# One nanobody, one bacterial repressor, one round of swaps at a time

The target is a cytotoxic translational repressor of a toxin-antitoxin stability system, from Candidatus Kaiserbacteria.

Target sequence: MEWTFFFSQQAEKFLAHRHLPDTFAIEPVRRAIQKLMGEVVAVDLRKTSGKWVNCYRVRTGKVRVIFSINFERYHVLIEVVDNRGSVYR

Starting nanobody, numbered straight along the chain: DVQLVESGGGLVNPGGSLRLSCAASGRTDSISTTGWFRQAPGKEREFVVAIYSNGSTLDAVSLEGRFTISRDNAKNTVYLQINSLRPEDTAVYYCASTPWYIVAPQLPVEYFDYWGQGTLVTVSS

This is the structural model for those sequences.
Amino acid sequence: MEWTFFFSQQAEKFLAHRHLPDTFAIEPVRRAIQKLMGEVVAVDLRKTSGKWVNCYRVRTGKVRVIFSINFERYHVLIEVVDNRGSVYR
Amino acid sequence: DVQLVESGGGLVNPGGSLRLSCAASGRTDSISTTGWFRQAPGKEREFVVAIYSNGSTLDAVSLEGRFTISRDNAKNTVYLQINSLRPEDTAVYYCASTPWYIVAPQLPVEYFDYWGQGTLVTVSS
Repeated sequence: MEWTFFFSQQAEKFLAHRHLPDTFAIEPVRRAIQKLMGEVVAVDLRKTSGKWVNCYRVRTGKVRVIFSINFERYHVLIEVVDNRGSVYR
Repeated sequence: DVQLVESGGGLVNPGGSLRLSCAASGRTDSISTTGWFRQAPGKEREFVVAIYSNGSTLDAVSLEGRFTISRDNAKNTVYLQINSLRPEDTAVYYCASTPWYIVAPQLPVEYFDYWGQGTLVTVSS
């Protein structure tokens, strides 16, 4: 089954501003999904809390990706792509 | 919230061309993806083509590049250019939009939040 990735406008704009392809966010999220499904995969994956409760976070280089997963429909909602440790203003 | 109105349908001869328009109003700043769908008599509504806010497009492979989507941001209007029209292109054409940028091999109807009323294209046989 192939996963469908939905990007928020924030995530889409971040990637466009940095001239990054969507695969920049998709690849680490695919590894996170593999790990969540029980595969042995090297990925910096954590559950989030607060505003992003019920989401996961993956980090790649200086960037983090916050996303949620619907395992029944094979949908991933990529809510945030930003620099690690950023303070949102 | 978002309203979409299609126009430009009509009766055309085989081999001809037609340009459909989809005018958006309301919260148009929240649109990321606009797509065209069509529904021929007795068939399910099928994906034709989509355009993203970044200008990239996604085409249904089976349509052989005869359908081209474009956008005029100043008018909040998306166009569908249909070339080399065939009788099997006869359908009601719908425009639809969603706030999501969606990465998938095709975009089914359930991914779209807002729909126009449709415009009929009839290609004479």

The structures here are computed models, and every shift in binding is a prediction, not a measurement.

## Isoleucine in place of Val103

Carrying isoleucine in place of Val103, the binder is predicted to be impaired in binding relative to the working design, which at this point is the starting nanobody. Val103 sits in CDR3, the third binding loop. Its backbone pairs with the backbone of the target's Phe5, while its side chain packs against the target's Phe7, Asp22 and Ile26. Isoleucine keeps the backbone pairing and the contacts with Phe7 and Asp22 but loses Ile26. Elsewhere, the binder's Tyr111 loses its hydrogen bond to the target's Thr4. Isoleucine is slightly larger than valine, and the extra bulk may not fit this spot. Val103 stays.

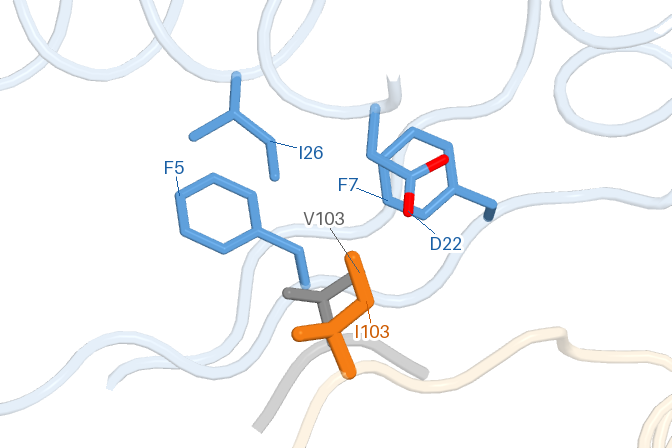
Isoleucine in place of Val103, with the old side chain in gray, the new one in orange, and the target's Phe5, Phe7, Asp22 and Ile26 in blue. In every panel, a dashed line is a polar contact in that particular model; some don't hold up in repeat predictions, and the text doesn't count them.

## Arginine in place of Tyr111

After arginine replaces Tyr111, the binder is expected to hold on to the target much more loosely than the working design does. Tyr111, near the end of CDR3, does two jobs: it packs against the target's Thr4, Phe6 and His75, and it hydrogen-bonds to Thr4 and His75. With arginine, the model no longer settles on a clear way for the binder to dock, so there are no new contacts to read. Arginine is long and charged and has no aromatic ring, which probably makes it a poor stand-in beside Phe6. Tyr111 stays.

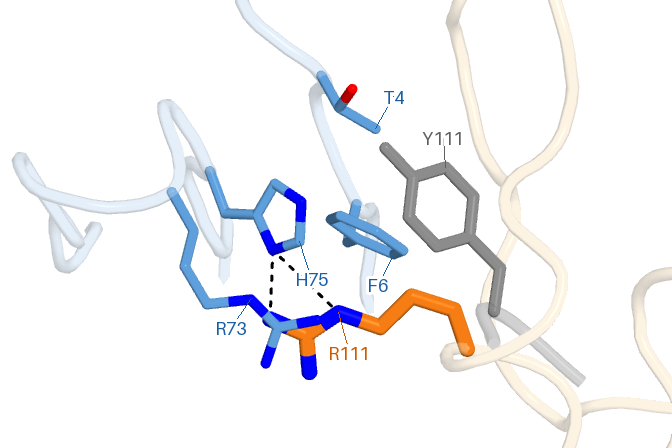
Arginine in place of Tyr111, shown with the target's Thr4, Phe6, Arg73 and His75.

## Threonine in place of Ser32, leucine in place of Pro99, asparagine in place of Tyr111

The engagement of this triple variant with the target likely fades sharply. Ser32, in CDR1, hydrogen-bonds to the target's Glu12. Pro99, at the start of CDR3, only grazes Phe7 and Gln9. Tyr111 has the packing and hydrogen bonds already described. With all three swapped, the predicted docking is too uncertain to interpret. Asparagine is polar but small and lacks a ring, so the loss of tyrosine's aromatic surface may contribute. Still, the three swaps came together, and the result can't be pinned on any one of them. None is kept.

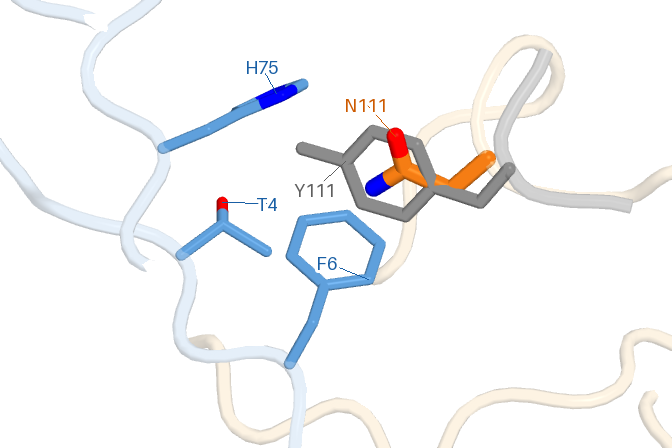
Asparagine in place of Tyr111, shown with the target's Thr4, Phe6 and His75.

## Histidine in place of Ser53, tryptophan in place of Tyr101, leucine in place of Val103

It seems from the modelling that this variant binds the target less strongly than the working design. In CDR2, Ser53 hydrogen-bonds to the target's Glu12; histidine there makes only slight contact with it. In CDR3, Tyr101 pairs backbone to backbone with Phe7, packs on Phe7, Glu12 and Asp22, and hydrogen-bonds to Asp22. Tryptophan keeps the pairing and the packing on Phe7 and Glu12 but loses Asp22 altogether. Leucine at 103, like isoleucine before it, loses Ile26. The binder's Ala104 also stops packing on Thr4. Tryptophan has no hydroxyl group, which may help explain the missing Asp22 bond, but the separate costs can't be untangled. The working design is unchanged.

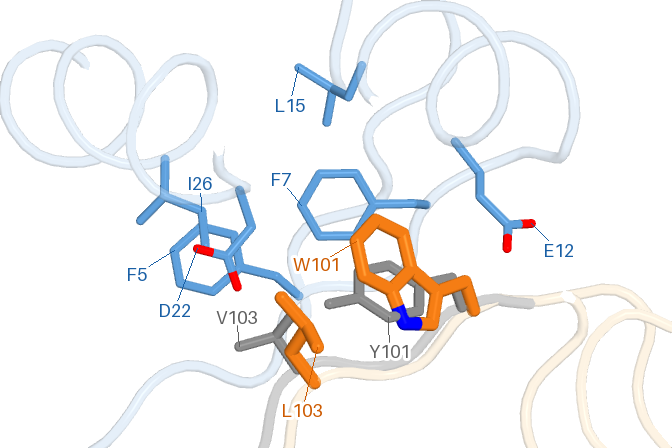
Tryptophan in place of Tyr101 and leucine in place of Val103, shown with the target's Phe5, Phe7, Glu12, Leu15, Asp22 and Ile26.

## Serine in place of Pro105

As long as serine replaces Pro105, the binder is predicted to outbind the working design. This CDR3 position lies at the edge of the interface, where proline only brushes the target's Glu2. Serine does much the same, so the contacts say little about why the prediction improves. One possibility is that a small polar side chain is more at ease than proline next to a charged glutamate. The swap is carried forward, and Ser105 is now part of the working design.

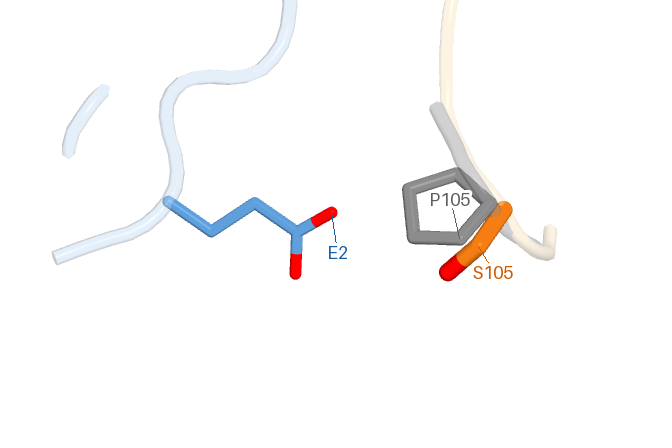
Serine in place of Pro105, shown with the target's Glu2.

## Lysine in place of Leu58, glutamate in place of Trp100, tryptophan in place of Tyr111

Flag this trio as probably much looser than the working design. Leu58, in CDR2, has no steady contact with the target. Trp100, in CDR3, has plenty: it packs on Phe6, Phe7, Ser8 and Leu77. Tyr111 again gives up its place, this time to a larger aromatic residue without a hydroxyl. No dependable docking emerges for the variant. Placing a negatively charged glutamate against a largely hydrophobic patch is a likely problem, although the other two swaps may share the blame. All three are dropped.

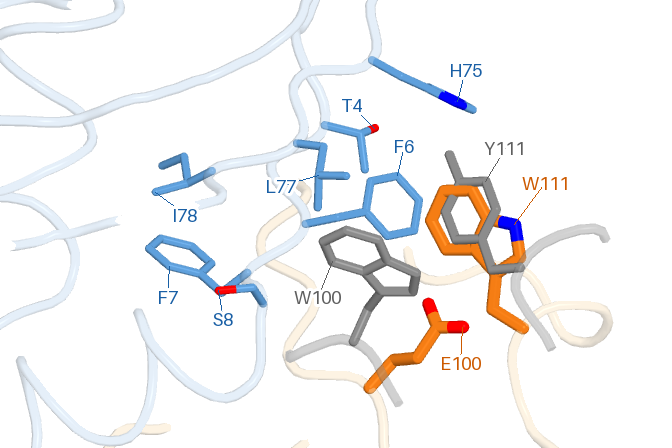
Tryptophan in place of Tyr111 and glutamate in place of Trp100, shown with the target's Thr4, Phe6, Phe7, Ser8, His75, Leu77 and Ile78.

## Glycine in place of Ala104

Carrying glycine in place of Ala104, the binder is, by prediction, impaired in binding relative to the working design. Ala104 packs on the target's Thr4 from the middle of CDR3; glycine, with no side chain to offer, makes only faint contact with Trp3 and Thr4. The changes spread further. Tyr111 loses both its packing and its hydrogen bond to Thr4, and the backbone of Asp29 loses its bond to Gln9. There are gains too: the binder's Pro99 packs on Gln9, Pro108 packs on Phe6, and Glu110 forms a salt bridge with Arg73. Glycine's flexibility may let the loop shift, with the new contacts failing to repay the old. Ala104 stays.

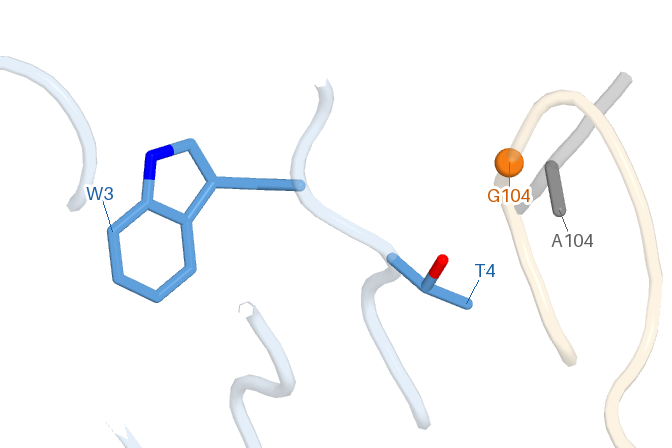
Glycine in place of Ala104, shown with the target's Trp3 and Thr4.

## Valine in place of Ile31, histidine in place of Tyr101, arginine in place of Tyr111

After these three swaps, the binder is expected to hold on to the target far more loosely than the working design does. In CDR1, valine grazes Gln9 just as Ile31 did. Histidine at 101 keeps the backbone pairing with Phe7 and the packing on Phe7 and Glu12, but loses both contacts with Asp22. Arginine at 111 keeps only Phe6, giving up Thr4 and His75. Ser32 also loses its hydrogen bond to Glu12. Arginine at 111 already looked very costly alone, so it probably matters here, but the share owed to histidine stays unknown. Nothing is carried forward.

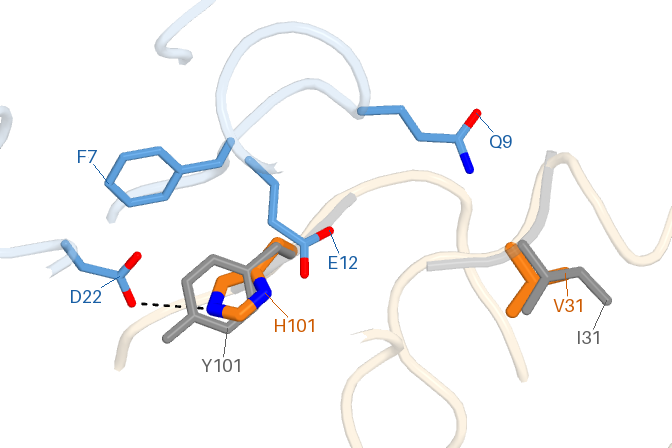
Histidine in place of Tyr101 and valine in place of Ile31, shown with the target's Phe7, Gln9, Glu12 and Asp22.

## Arginine in place of Ile31, asparagine in place of Ser32, leucine in place of Tyr101

This variant's engagement with the target likely fades, and by a wide margin. Ile31 makes only light contact with Gln9, so the more substantial losses at stake are Ser32's hydrogen bond to Glu12 and Tyr101's contacts with Phe7, Glu12 and Asp22. The model finds no convincing placement for the variant. Leucine can supply greasy bulk but neither an aromatic ring nor a hydroxyl, which may make it a weak substitute for tyrosine. With three swaps at once, that remains a suspicion. All three are set aside.

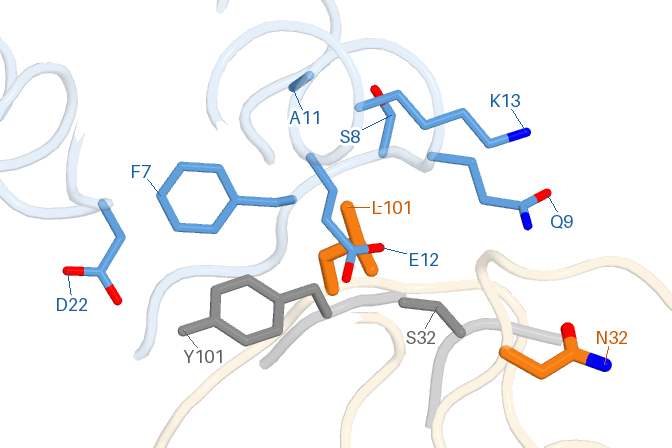
Leucine in place of Tyr101 and asparagine in place of Ser32, laid onto the earlier design's pose, with the target's Phe7, Ser8, Gln9, Ala11, Glu12, Lys13 and Asp22.

## Valine in place of Thr33, serine in place of Asn54, alanine in place of Val109

It seems that this variant binds the target more strongly than the working design, at least as modelled. The contacts would not suggest it. Thr33 in CDR1 and Val109 in CDR3 have no steady contact with the target before or after. Asn54 in CDR2 lightly touches Glu12, and serine gives that up. Meanwhile, hydrogen bonds from Ser32 and Ser53 to Glu12, and from Tyr101 to Asp22, disappear. The contacts leave the gain unexplained, and nothing shows which swap matters. All three are carried forward together with Ser105.

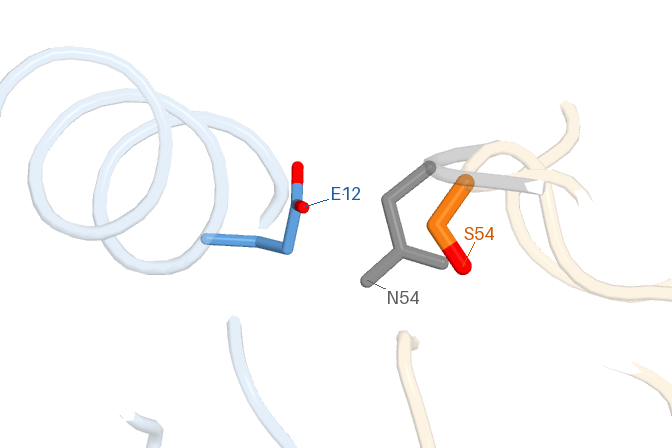
Serine in place of Asn54, shown with the target's Glu12.

## Valine in place of Thr34

As long as valine replaces Thr34, the binder is predicted to track the working design closely. Thr34 is in CDR1 but has no steady contact with the target, and neither does valine. The two side chains are similar in size, so trading a hydroxyl for a methyl group away from the interface plausibly changes little. With no predicted advantage, the swap is not adopted, and Thr34 stays.

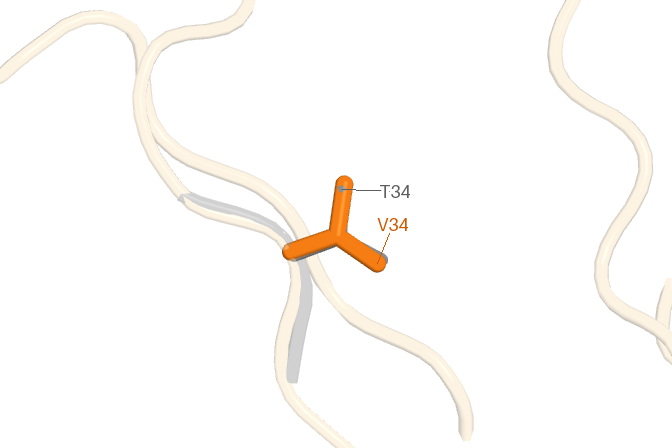
Valine in place of Thr34, where no target residue is close enough to be drawn.

## Phenylalanine in place of Leu107

Flag this one as probably looser than the working design. Leu107 lies in CDR3 without steadily touching the target, and phenylalanine doesn't touch it either. The visible change is at a neighbor: Val103 no longer packs on Ile26, the same contact missing from the isoleucine and leucine variants at 103. A bulkier aromatic side chain may disturb the loop that positions Val103. Leu107 stays.

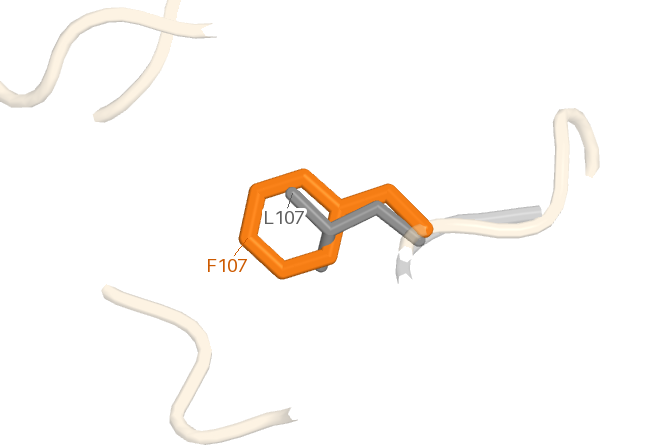
Phenylalanine in place of Leu107, where no target residue is close enough to be drawn.

## Tryptophan in place of Ile102

Carrying tryptophan in place of Ile102, the binder is predicted to be severely impaired in binding relative to the working design. Ile102 packs on the target's Phe6 from the middle of CDR3. Tryptophan is also hydrophobic, yet the model gives no reliable docking for it. Size is the likeliest difficulty: the tryptophan side chain is much larger than isoleucine's, and there may be no room for it. Ile102 stays.

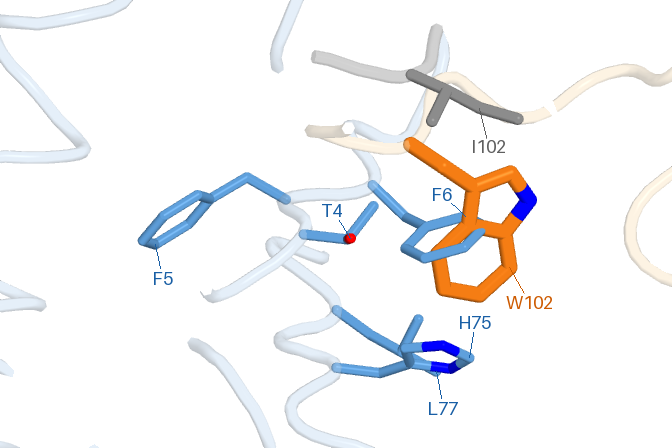
Tryptophan in place of Ile102, laid onto the earlier design's pose, with the target's Thr4, Phe5, Phe6, His75 and Leu77.

## Histidine in place of Trp100

After histidine replaces Trp100, the binder is expected to hold on to the target much more loosely than the working design does. This swap tests position 100 alone. Trp100 covers Phe6, Phe7, Ser8 and Leu77; with histidine, the predicted docking falls apart. Histidine is aromatic, but it is smaller and more polar, so it probably can't cover the same hydrophobic surface. Trp100 stays.

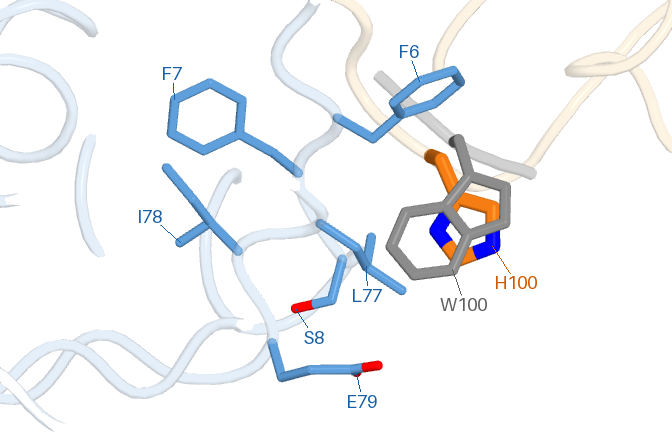
Histidine in place of Trp100, shown with the target's Phe6, Phe7, Ser8, Leu77, Ile78 and Glu79.

## Histidine in place of Ser32

The engagement of the histidine variant with the target likely fades steeply. In the current working design, Ser32 hydrogen-bonds to Gln9 rather than Glu12. Histidine can also form hydrogen bonds, but no clear docked arrangement comes out of the model. The much larger side chain may simply crowd a place where serine fits. Ser32 stays.

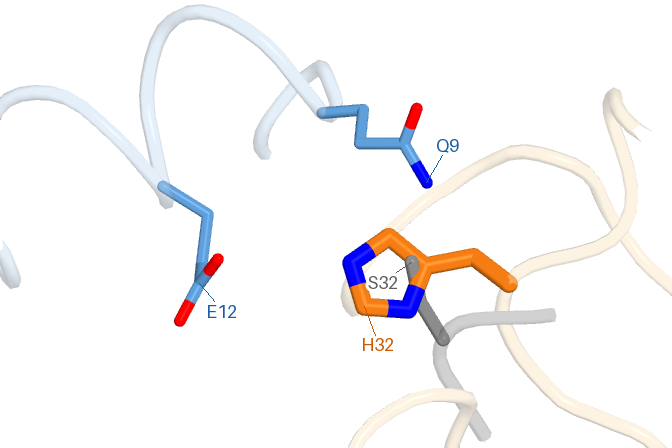
Histidine in place of Ser32, shown with the target's Gln9 and Glu12.

## Leucine in place of Tyr101

It seems, from the prediction, that this variant binds the target far less strongly than the working design. Leucine was tried here earlier alongside two CDR1 swaps; now it stands alone. Tyr101 currently pairs backbone to backbone with Phe7 and packs on Glu12. With leucine, no trustworthy pose remains. Leucine lacks tyrosine's ring and its polar hydroxyl, and a purely greasy side chain is probably a poor match for charged Glu12. Tyr101 stays.

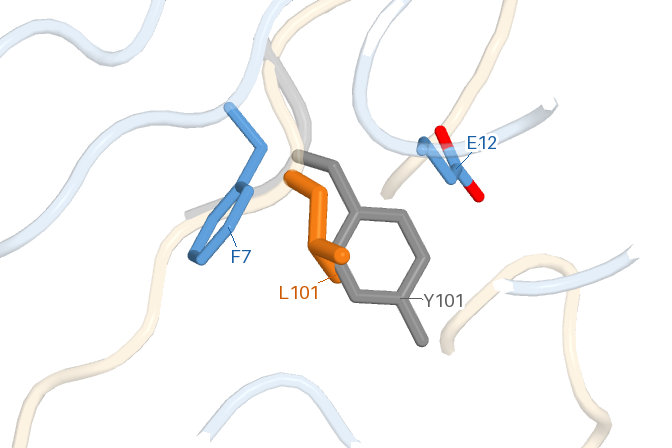
Leucine in place of Tyr101, shown with the target's Phe7 and Glu12.

## Leucine in place of Ile102, leucine in place of Ser105, aspartate in place of Tyr111

As long as these three swaps are included, the binder is predicted to underperform the working design by a large margin. Some contacts look attractive: leucine at 102 still packs on Phe6, leucine at 105 packs on Glu2, and aspartate at 111 forms a salt bridge with Arg73 while keeping a hydrogen bond to His75. Tyr101 also regains its bond to Asp22. But aspartate loses Thr4 and the packing on His75, Asp29 loses its backbone bond to Gln9, and Trp100 no longer packs on Ser8. A salt bridge probably doesn't replace tyrosine's broad aromatic contact, though the swaps can't be separated. None is kept.

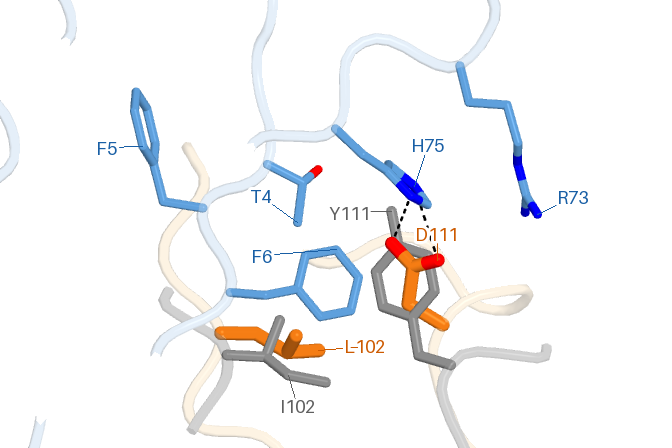
Aspartate in place of Tyr111 and leucine in place of Ile102, shown with the target's Thr4, Phe5, Phe6, Arg73 and His75.

## Lysine in place of Pro108

Flag this one as probably tighter than the working design. Pro108 lies late in CDR3 with no steady contact with the target, and lysine makes none either. The change appears two residues along, where the binder's Glu110 now forms a salt bridge with the target's Arg73. That pairing of opposite charges may help, but it also appeared in the weaker glycine variant at 104, so it can't guarantee a gain. Lysine is carried forward.

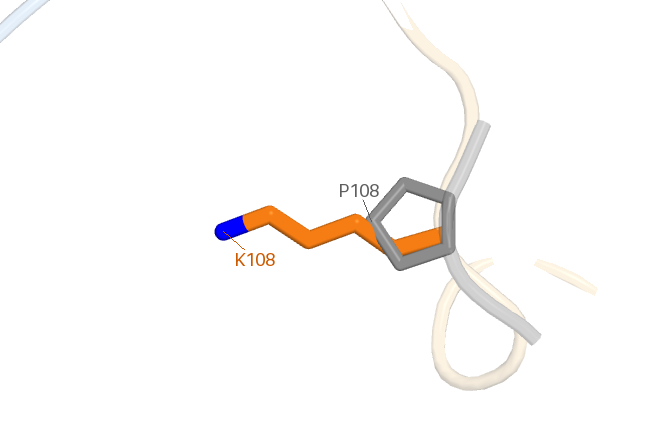
Lysine in place of Pro108, where no target residue is close enough to be drawn.

## The best design

The overall best is this last variant. It combines valine at 33, serine at 54, serine at 105, lysine at 108 and alanine at 109, and is predicted to bind far better than the starting nanobody.

Final nanobody: DVQLVESGGGLVNPGGSLRLSCAASGRTDSISVTGWFRQAPGKEREFVVAIYSSGSTLDAVSLEGRFTISRDNAKNTVYLQINSLRPEDTAVYYCASTPWYIVASQLKAEYFDYWGQGTLVTVSS

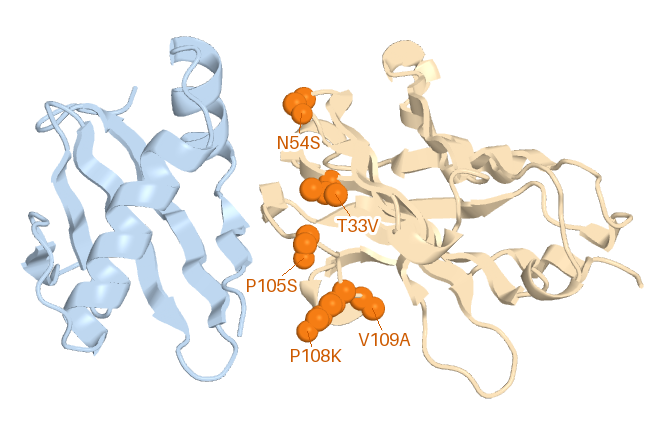
The whole final complex, with the target in pale blue, the binder in pale orange, and the side chains that differ from the start as orange spheres.

## What this target wants from a binder

The predictions favor a CDR3 that lays hydrophobic and aromatic side chains along the target's Phe5–Phe7 strand. Position 100 wants tryptophan's broad surface; histidine alone fares far worse, as does a combination containing glutamate. Position 102 wants a mid-sized hydrophobic residue. Isoleucine serves, tryptophan looks far too big, and leucine keeps the contact but was never tested alone.

Position 103 favors valine, which reaches Ile26 while its backbone pairs with Phe5. Positions 101 and 111 both favor tyrosine. At 101, leucine alone is very costly, while tryptophan and histidine appeared only in weaker combinations. At 111, arginine alone is very costly, and asparagine, tryptophan and aspartate all came in combinations that did badly.

Around these anchors, small residues are the safer choice: serine at 32 and alanine at 104. At the edge, serine at 105 and lysine at 108 are predicted to help, the latter alongside a salt bridge from Glu110 to Arg73. What to avoid is extra bulk in the tight positions, charge against the phenylalanines, and trading an aromatic anchor for a new salt bridge. Finally, a tally of contacts is not a verdict: the trio at 33, 54 and 109 loses hydrogen bonds and is still predicted to bind better.